The site on the protease inhibitor Inh, from an unclassified Variovorax, posed a problem of mixed chemistry. Its strands carried aromatic side chains alongside arginines, while its loops offered acids, more positive charge and exposed glycine backbone. An antibody Fv had to cover nonpolar surface while accommodating charges of both signs.

The target sequence, possibly one domain of the protein, was: MNRMPMLCLIAFTALNCDAQTEALDGAWVAKWNAPNGTGREAKVAIKGEQGTWKMATSRMNREDPCNGNPIPFDVSKSDEGVAFAMSPSKGMAGCGQDYTLKMKKVDDKTMEGSFRDGRTFTVTRQ

The starting heavy and light variable domains were: VH: QVQLVQSGAEVKETGESLNISCKVSGNPSLRAPTSWVRQMPGNGLEWMGRIILLRSDTNYRPSFQGHVTISADKSTSTAYLQWRSLKASDTAMYYCARGPDPNAPEDLPFLIFSIWGQGTMVTVSS VL: EIVMTQSPLTLPVTPGAPASISCRSSQSLLINNVINVLDWYLQKPGQSPQLLIYLASKRDSGVPDRFSGSGSGTDFTLKISRVEAEDVGVYYCMQSLGNADFGQGTRLEIK

Computed backbone of the complex, before any changes:
């Protein structure tokens, strides 16, 4: 039985996985308020440098094909904090233009950011 | 980026029909309204109505109801403003305008006109 | 239908001086005691309107910080701390609580 290809894959993934698995991987919940004070939330999943942002389907219009549609994003980290480069354009067509969410880690389980209008949002590890 | 590109200037006579267009480029949300705004010569801005491209849902300012038709082609992301019979008082600049995407987590009111077309001048001679 | 009344209608200003434009609505624009649905636009000569201020006080992206908005309910103010030549144009307030309604405009001029 020749298993050399499997051993090379395991060794390669072990060398790279430790560098990437610690920062942000896992399930998170984002929470914020709409401008009128109504509570909003999204399920966030991160793996490596990629993730998805899925707003709760209780956002109103069930007939809208964008409702509850996961928004893919790329994750970047810098001295200034964490950024999600949100790409609705890579998801379902017609669901909005791309934008960036910026946040800082508060602790191992919590990130906080602001929308351009000053309202804050939190992203909390599950 | 979402951009609004309007059809060219029109010179018409009273009683003629007209259809002018506003193409929404980029990856626009089909749920966000596209509005038409009139500016008569030497006068201010007037909101005429809006359409939501997804289902062609229209809402008119009452004074414009029955005088113009707002329509759309969602396959080309294009909104239209149409007259069946032009009047001299229809001489004006016509803008299309759009606000924030409703799928963005900011959840801003739809009629904050952050994006405007270049305008279509319509001249109606008697 | 909400009547939006701007004052003054023409505003001559010396370069570098402050400017203030008032907007009054016929009914409150305050939603849920939290948000005023009142926006400010500038239309420069020969150009389309551009958003300056939204939700009474929030500057749009790229708008210089010399522009500020304030007010609540029925009374709103746009201020320019130091008017520059590029600020010439017509300023409109707009409410979008239901249908959109514009004020009549304030023409800012350099004297």

All structures and outcomes described here came from model predictions, and none from experiment. Residues are numbered sequentially along each chain, not by an antibody scheme.

## Mutant 1: heavy 99 and 107

Heavy p.Gly99Asp + heavy p.Asp107Glu was predicted to bind more tightly than the starting design and became the current lead. In CDR-H3, heavy Asp99 formed a salt bridge with target Arg116, where glycine had made no lasting contact. Heavy Glu107 lost the aspartate's bridge to target Arg40. The new ion pair seemed the likelier benefit, although neither edit was tested alone.

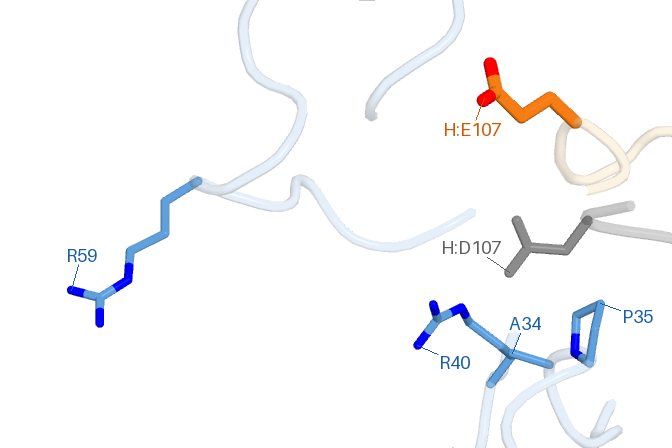
Heavy p.Asp107Glu is shown with the old side chain gray, the new one orange, and target Ala34, Pro35, Arg40 and Arg59 blue. Here and below, any dashes link polar atoms that lie close in one sampled model; the text counts only contacts that most of the models share.

## Mutant 2: heavy 28 and 99

Heavy p.Pro28Met + heavy p.Asp99Thr was predicted to impair binding and was dropped. Heavy Pro28 had only grazed target Gly94, whereas heavy Asp99 had paired with target Arg116. The mutant could not be placed reliably, so blaming the lost charge remained an inference.

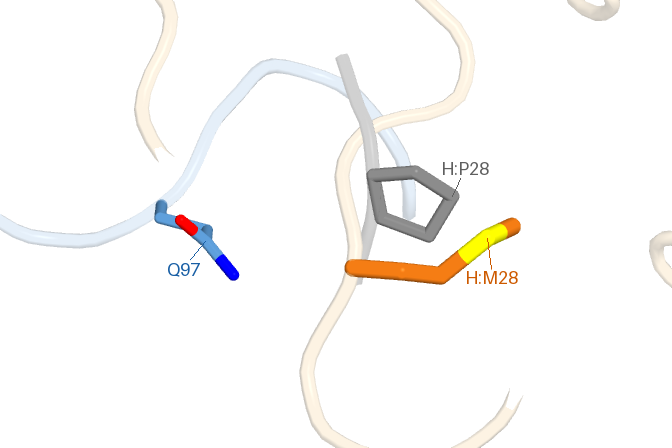
Heavy p.Pro28Met is shown with target Gln97.

## Mutant 3: heavy 27 and light 35

With heavy p.Asn27Leu + light p.Ile35Lys, predicted binding was weaker, and the current lead stood. Heavy Asn27 had brushed target Ser89, Gly96 and Gln97, and light Ile35 had rested against target Arg119. A lysine beside that arginine might have been repelled, but no dependable structure emerged to show it.

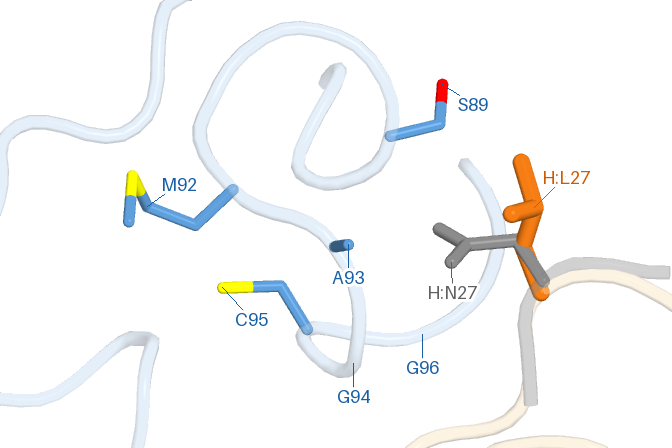
Heavy p.Asn27Leu is shown with target Ser89 and Met92 through Gly96.

## Mutant 4: heavy 30 and light 54

Heavy p.Leu30Pro + light p.Tyr54Ala was predicted to bind more weakly and was set aside. In CDR-H1, heavy Leu30 had shared a backbone hydrogen bond with target Gly94. Proline, which constrains the backbone and lacks an amide hydrogen, lay against target Pro65 instead. In the light framework, alanine lost the tyrosine's contact with target Arg116. Either loss could have mattered.

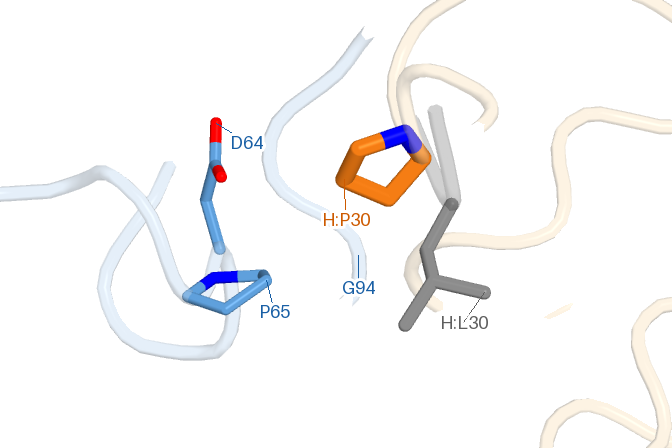
Heavy p.Leu30Pro is shown with target Asp64, Pro65 and Gly94.

## Mutant 5: heavy 99 and 103

Heavy p.Asp99Gln + heavy p.Asn103Ile was predicted to impair binding, leaving the current lead in place. Glutamine removed the charge facing target Arg116, and a branched hydrocarbon replaced the asparagine lying against target Phe115 and Arg116. The modelled complex was too uncertain to reveal any new contacts.

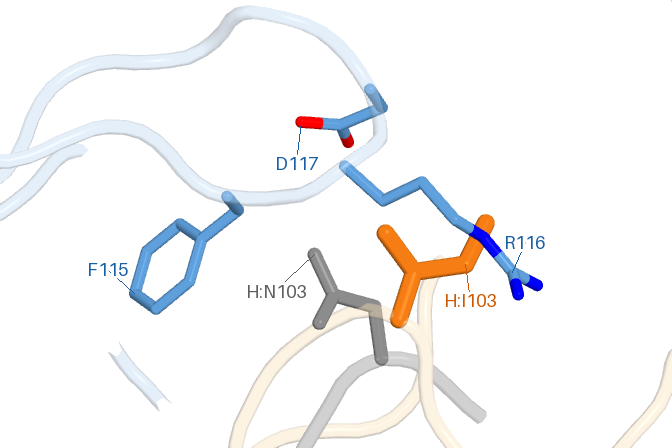
Heavy p.Asn103Ile is shown with target Phe115, Arg116 and Asp117.

## Mutant 6: heavy 54 and 104

Heavy p.Leu54Tyr + heavy p.Ala104Pro was predicted to improve binding, and both edits were kept. In CDR-H2, leucine had touched target Pro65, while the broader tyrosine also covered target Glu63 and Asp64. Heavy Pro104 settled against target Phe115, where alanine had merely skimmed target Tyr99. Proline sits well on aromatic rings and may also have stiffened the loop, but the two contributions were not separable.

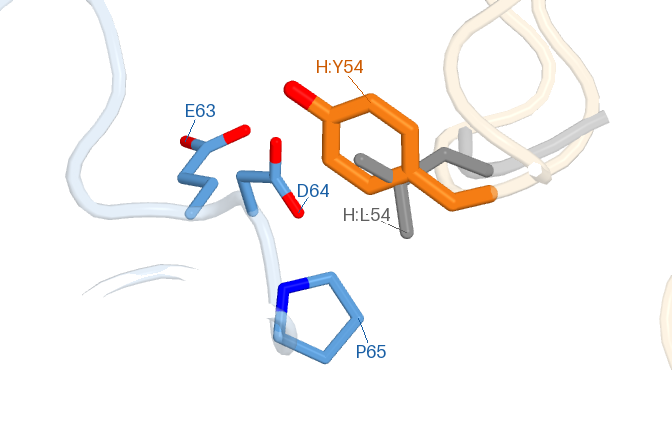
Heavy p.Leu54Tyr is shown with target Glu63, Asp64 and Pro65.

## Mutant 7: heavy 104

The single edit heavy p.Pro104Asp weakened predicted binding and was discarded. Aspartate gained a salt bridge to target Arg119, but gave up the packing against target Phe115 and came close to target Asp117. Repulsion between the acids and the loss of nonpolar contact apparently outweighed the new ion pair.

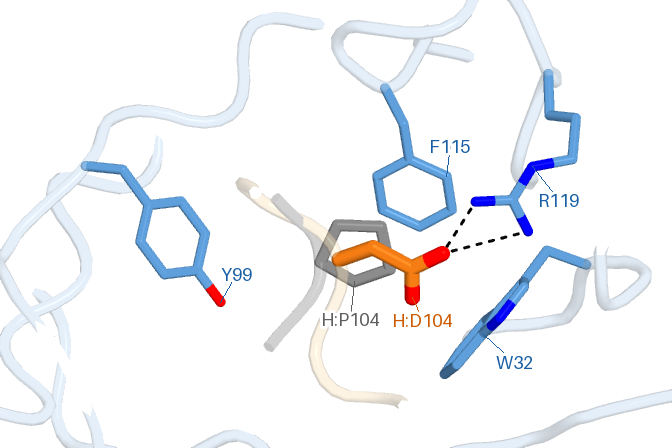
Heavy p.Pro104Asp is shown with target Trp32, Tyr99, Phe115 and Arg119.

## Mutant 8: heavy 100

Heavy p.Pro100Arg was predicted to bind more tightly and became the current lead. Both residues made only glancing contact with target Gln97, so their own contacts did not explain the gain. Nearby, heavy Pro102 now met target Gln97, and heavy Pro105 shifted from target Tyr99 to Phe115. Removing a proline perhaps let CDR-H3 settle differently.

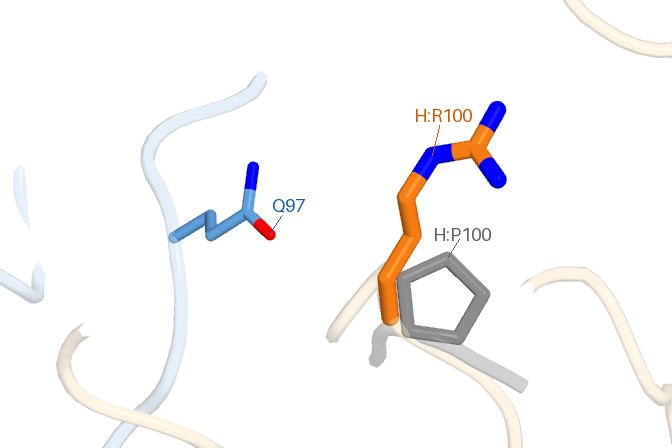
Heavy p.Pro100Arg is shown with target Gln97.

## Mutant 9: heavy 99 and light 32

Heavy p.Asp99Asn + light p.Asn32Arg was predicted to impair binding severely and was dropped. Heavy Asn99, similar in shape to aspartate but neutral, lost the bridge to target Arg116, and heavy Asp101 lost its own as well. In CDR-L1, asparagine had hydrogen-bonded to the backbone of target Ala34 and Pro35, whereas arginine reached target Asn36 and Gly37. The broken ion pairs were a plausible cause, though the light edit may have contributed.

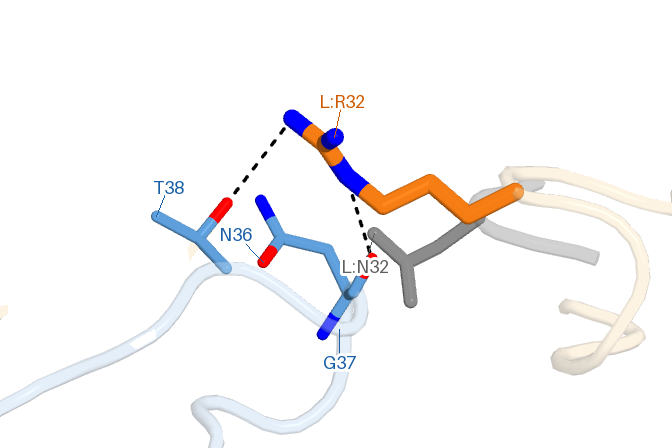
Light p.Asn32Arg is shown with target Asn36, Gly37 and Thr38, the old binder superposed on the new pose.

## Mutant 10: heavy 105, 106 and 112, light 35

For heavy p.Pro105Met + heavy p.Glu106Lys + heavy p.Ile112Tyr + light p.Ile35Leu, the prediction was much weaker binding, so none was retained. Heavy Glu106 had hydrogen-bonded to target Trp32 and bridged target Arg40 and Arg119, making its charge reversal the obvious suspect. However, packing was also at stake, by heavy Pro105 against target Trp53 and Phe115 and by light Ile35 against target Arg119. No trustworthy pose was available to settle the matter.

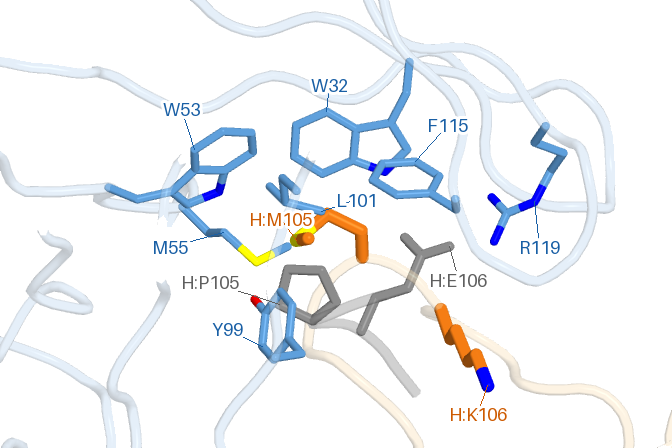
Heavy p.Pro105Met + heavy p.Glu106Lys is shown with target residues including Trp32, Trp53, Phe115 and Arg119.

## Mutant 11: heavy 28, 29, 54 and 104

Heavy p.Pro28Trp + heavy p.Ser29Glu + heavy p.Tyr54Asn + heavy p.Pro104Ile was predicted to bind far more weakly and was discarded. The new CDR-H1 residues only grazed target Gln97, and their neighbours, heavy Asn27 and Leu30, lost hydrogen bonds to the backbone of target Gly96 and Gly94. Heavy Asn54 and Ile104 made marginal contacts where tyrosine and proline had packed. The interface seemed to loosen in all three heavy loops.

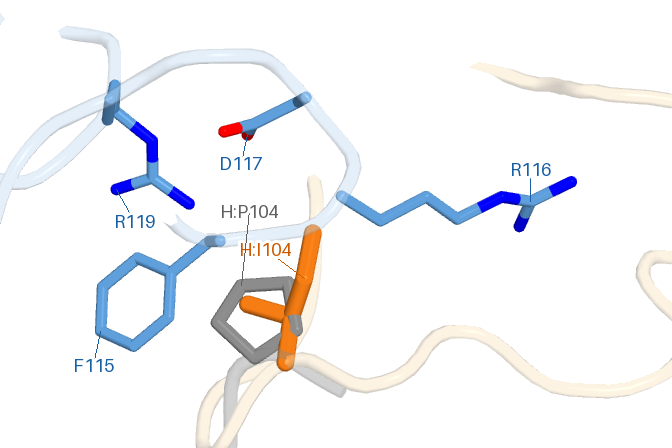
Heavy p.Pro104Ile is shown with target Phe115, Arg116, Asp117 and Arg119.

## Mutant 12: heavy 29 and 54

Heavy p.Ser29Asn + heavy p.Tyr54Gln was predicted to impair binding, and the current lead stayed. Locally both looked reasonable: heavy Asn29 sat more closely against target Cys95 and Gly96, and heavy Gln54 hydrogen-bonded to the backbone of target Glu63. The cost may have come from uncovering target Pro65, or from losing the bridge between heavy Asp101 and target Arg116.

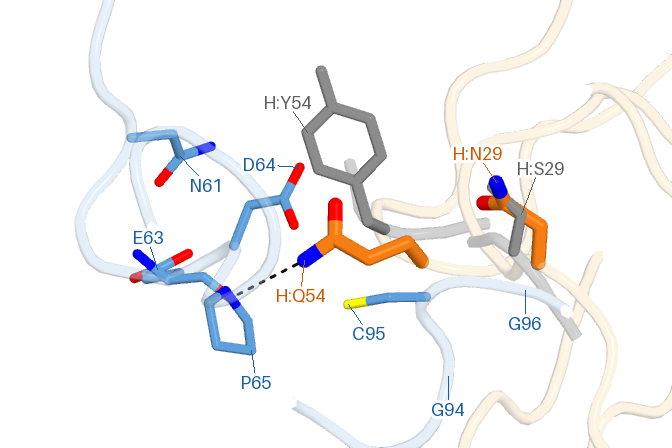
Heavy p.Ser29Asn + heavy p.Tyr54Gln is shown with target Asn61, Glu63 through Pro65, and Gly94 through Gly96.

## Mutant 13: heavy 105 and light 32

Heavy p.Pro105Leu + light p.Asn32Gly was predicted to improve binding, and both were carried forward. Leucine kept the proline's contacts with target Trp53 and Phe115 and extended to target Trp32 and Leu101, with its backbone hydrogen-bonded to target Trp32. Light Gly32 gave up the hydrogen bonds to target Ala34 and Pro35. Fuller occupation of the hydrophobic cluster probably paid for that loss, although the leucine was not tested alone.

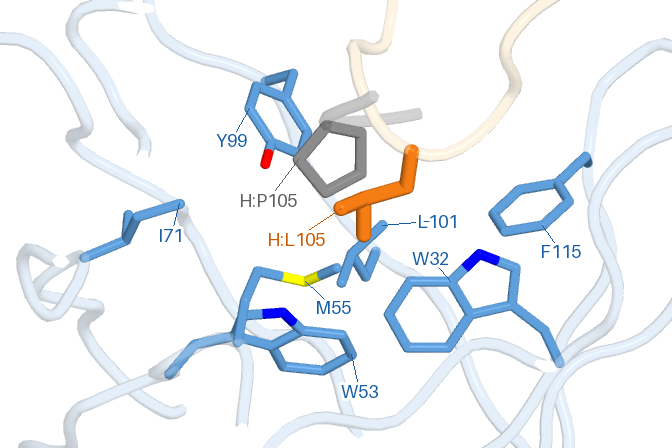
Heavy p.Pro105Leu is shown with target residues including Trp32, Trp53, Leu101 and Phe115.

## Mutant 14: heavy 103 and 105

With heavy p.Asn103Asp + heavy p.Leu105Pro, the Fv was predicted to bind more weakly, and neither edit was kept. Heavy Asp103 stayed against target Tyr99 and added contacts with target Phe115 and Arg116. The restored proline, however, left the aromatic cluster for target Ile71, which supported the case for leucine without isolating it.

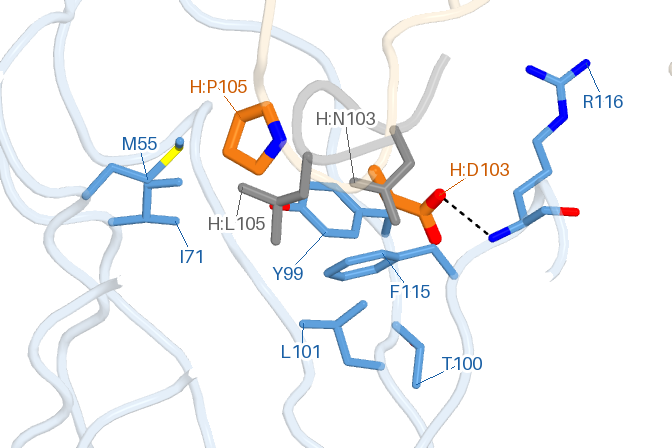
Heavy p.Asn103Asp + heavy p.Leu105Pro is shown with target residues including Ile71, Tyr99, Phe115 and Arg116.

## Mutant 15: heavy 26 and light 54

Heavy p.Gly26Ser + light p.Tyr54Arg impaired predicted binding and was set aside. Neither residue at heavy 26 engaged the target, and light Arg54 lay against target Arg116 as tyrosine had. The contacts thus offered no clear explanation, although exchanging an aromatic ring for a like charge may have been unfavourable.

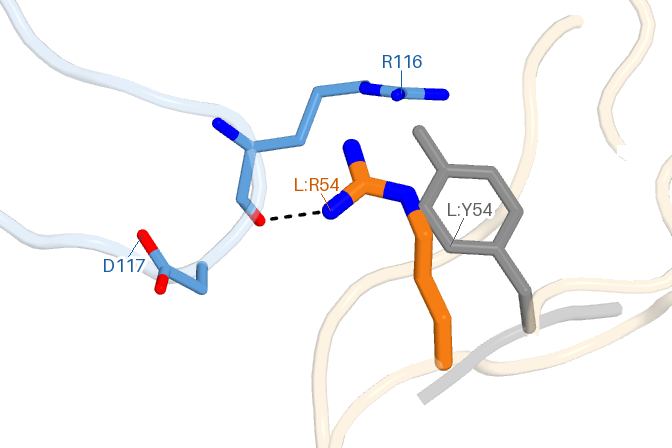
Light p.Tyr54Arg is shown with target Arg116 and Asp117.

## Mutant 16: heavy 101, light 31, 58 and 100

Heavy p.Asp101Glu + light p.Ile31Leu + light p.Lys58Asn + light p.Ala100Ser was predicted to bind more tightly, and all four were kept. The longer heavy Glu101 lay against target Tyr99, where aspartate had only brushed target Gln97 and Arg116. Light 31 and 100 still made no lasting contact, and light 58 remained at the fringe of target Arg116. The heavy edit was the visible change, but indirect effects of the others could not be excluded.

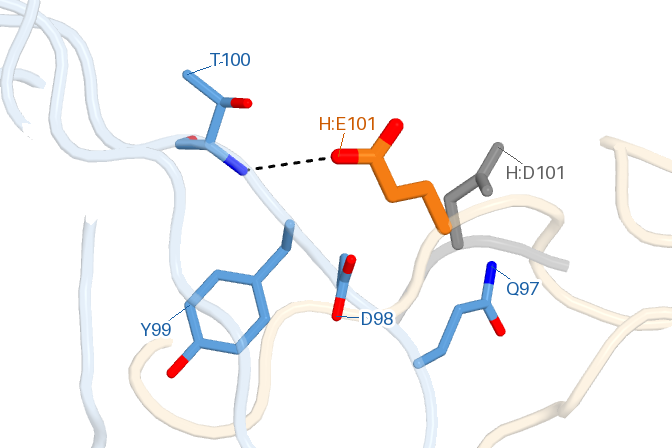
Heavy p.Asp101Glu is shown with target Gln97 through Thr100.

## The resulting design

Mutant 16 was the best design overall, predicted to bind far more tightly than the start, with a confidently modelled interface. Its heavy chain carried p.Leu54Tyr + p.Gly99Asp + p.Pro100Arg + p.Asp101Glu + p.Ala104Pro + p.Pro105Leu + p.Asp107Glu, and its light chain p.Ile31Leu + p.Asn32Gly + p.Lys58Asn + p.Ala100Ser.

Its sequence was: VH: QVQLVQSGAEVKETGESLNISCKVSGNPSLRAPTSWVRQMPGNGLEWMGRIILYRSDTNYRPSFQGHVTISADKSTSTAYLQWRSLKASDTAMYYCARDREPNPLEELPFLIFSIWGQGTMVTVSS VL: EIVMTQSPLTLPVTPGAPASISCRSSQSLLLGNVINVLDWYLQKPGQSPQLLIYLASNRDSGVPDRFSGSGSGTDFTLKISRVEAEDVGVYYCMQSLGNSDFGQGTRLEIK

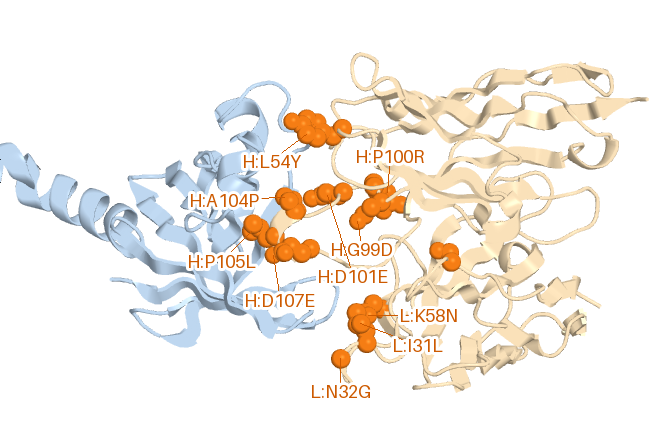
The final complex is shown with the target pale blue, the binder pale orange, and side chains differing from the start as orange spheres.

## What the target asked of a binder

The predictions favoured a CDR-H3 with a nonpolar tip flanked by acids. At the tip, heavy Leu105 sat among target Trp32, Trp53, Tyr99, Leu101 and Phe115, with heavy Pro104 against target Tyr99. Heavy Asp99 and Glu106 paired with target Arg116, and heavy Glu107 ultimately bridged target Arg40. Around this core, heavy Asn27 and Ser29 hydrogen-bonded to target Gly96 and Gln97, heavy Arg31 paired with target Asp64, and light Tyr54 lay against target Arg116. Arginine was preferred to proline at heavy 100. Designs with tyrosine at heavy 54 also fared better, although its packing did not persist in the final model.

The clearest thing to avoid was aspartate at heavy 104, beside target Asp117. Every mutant that neutralised heavy Asp99 also fared worse, though always with a second edit. With the same caveat about combined edits, the predictions disfavoured proline at heavy 30 or 105, and positive charge facing the target's arginines from heavy 106, light 35 or light 54.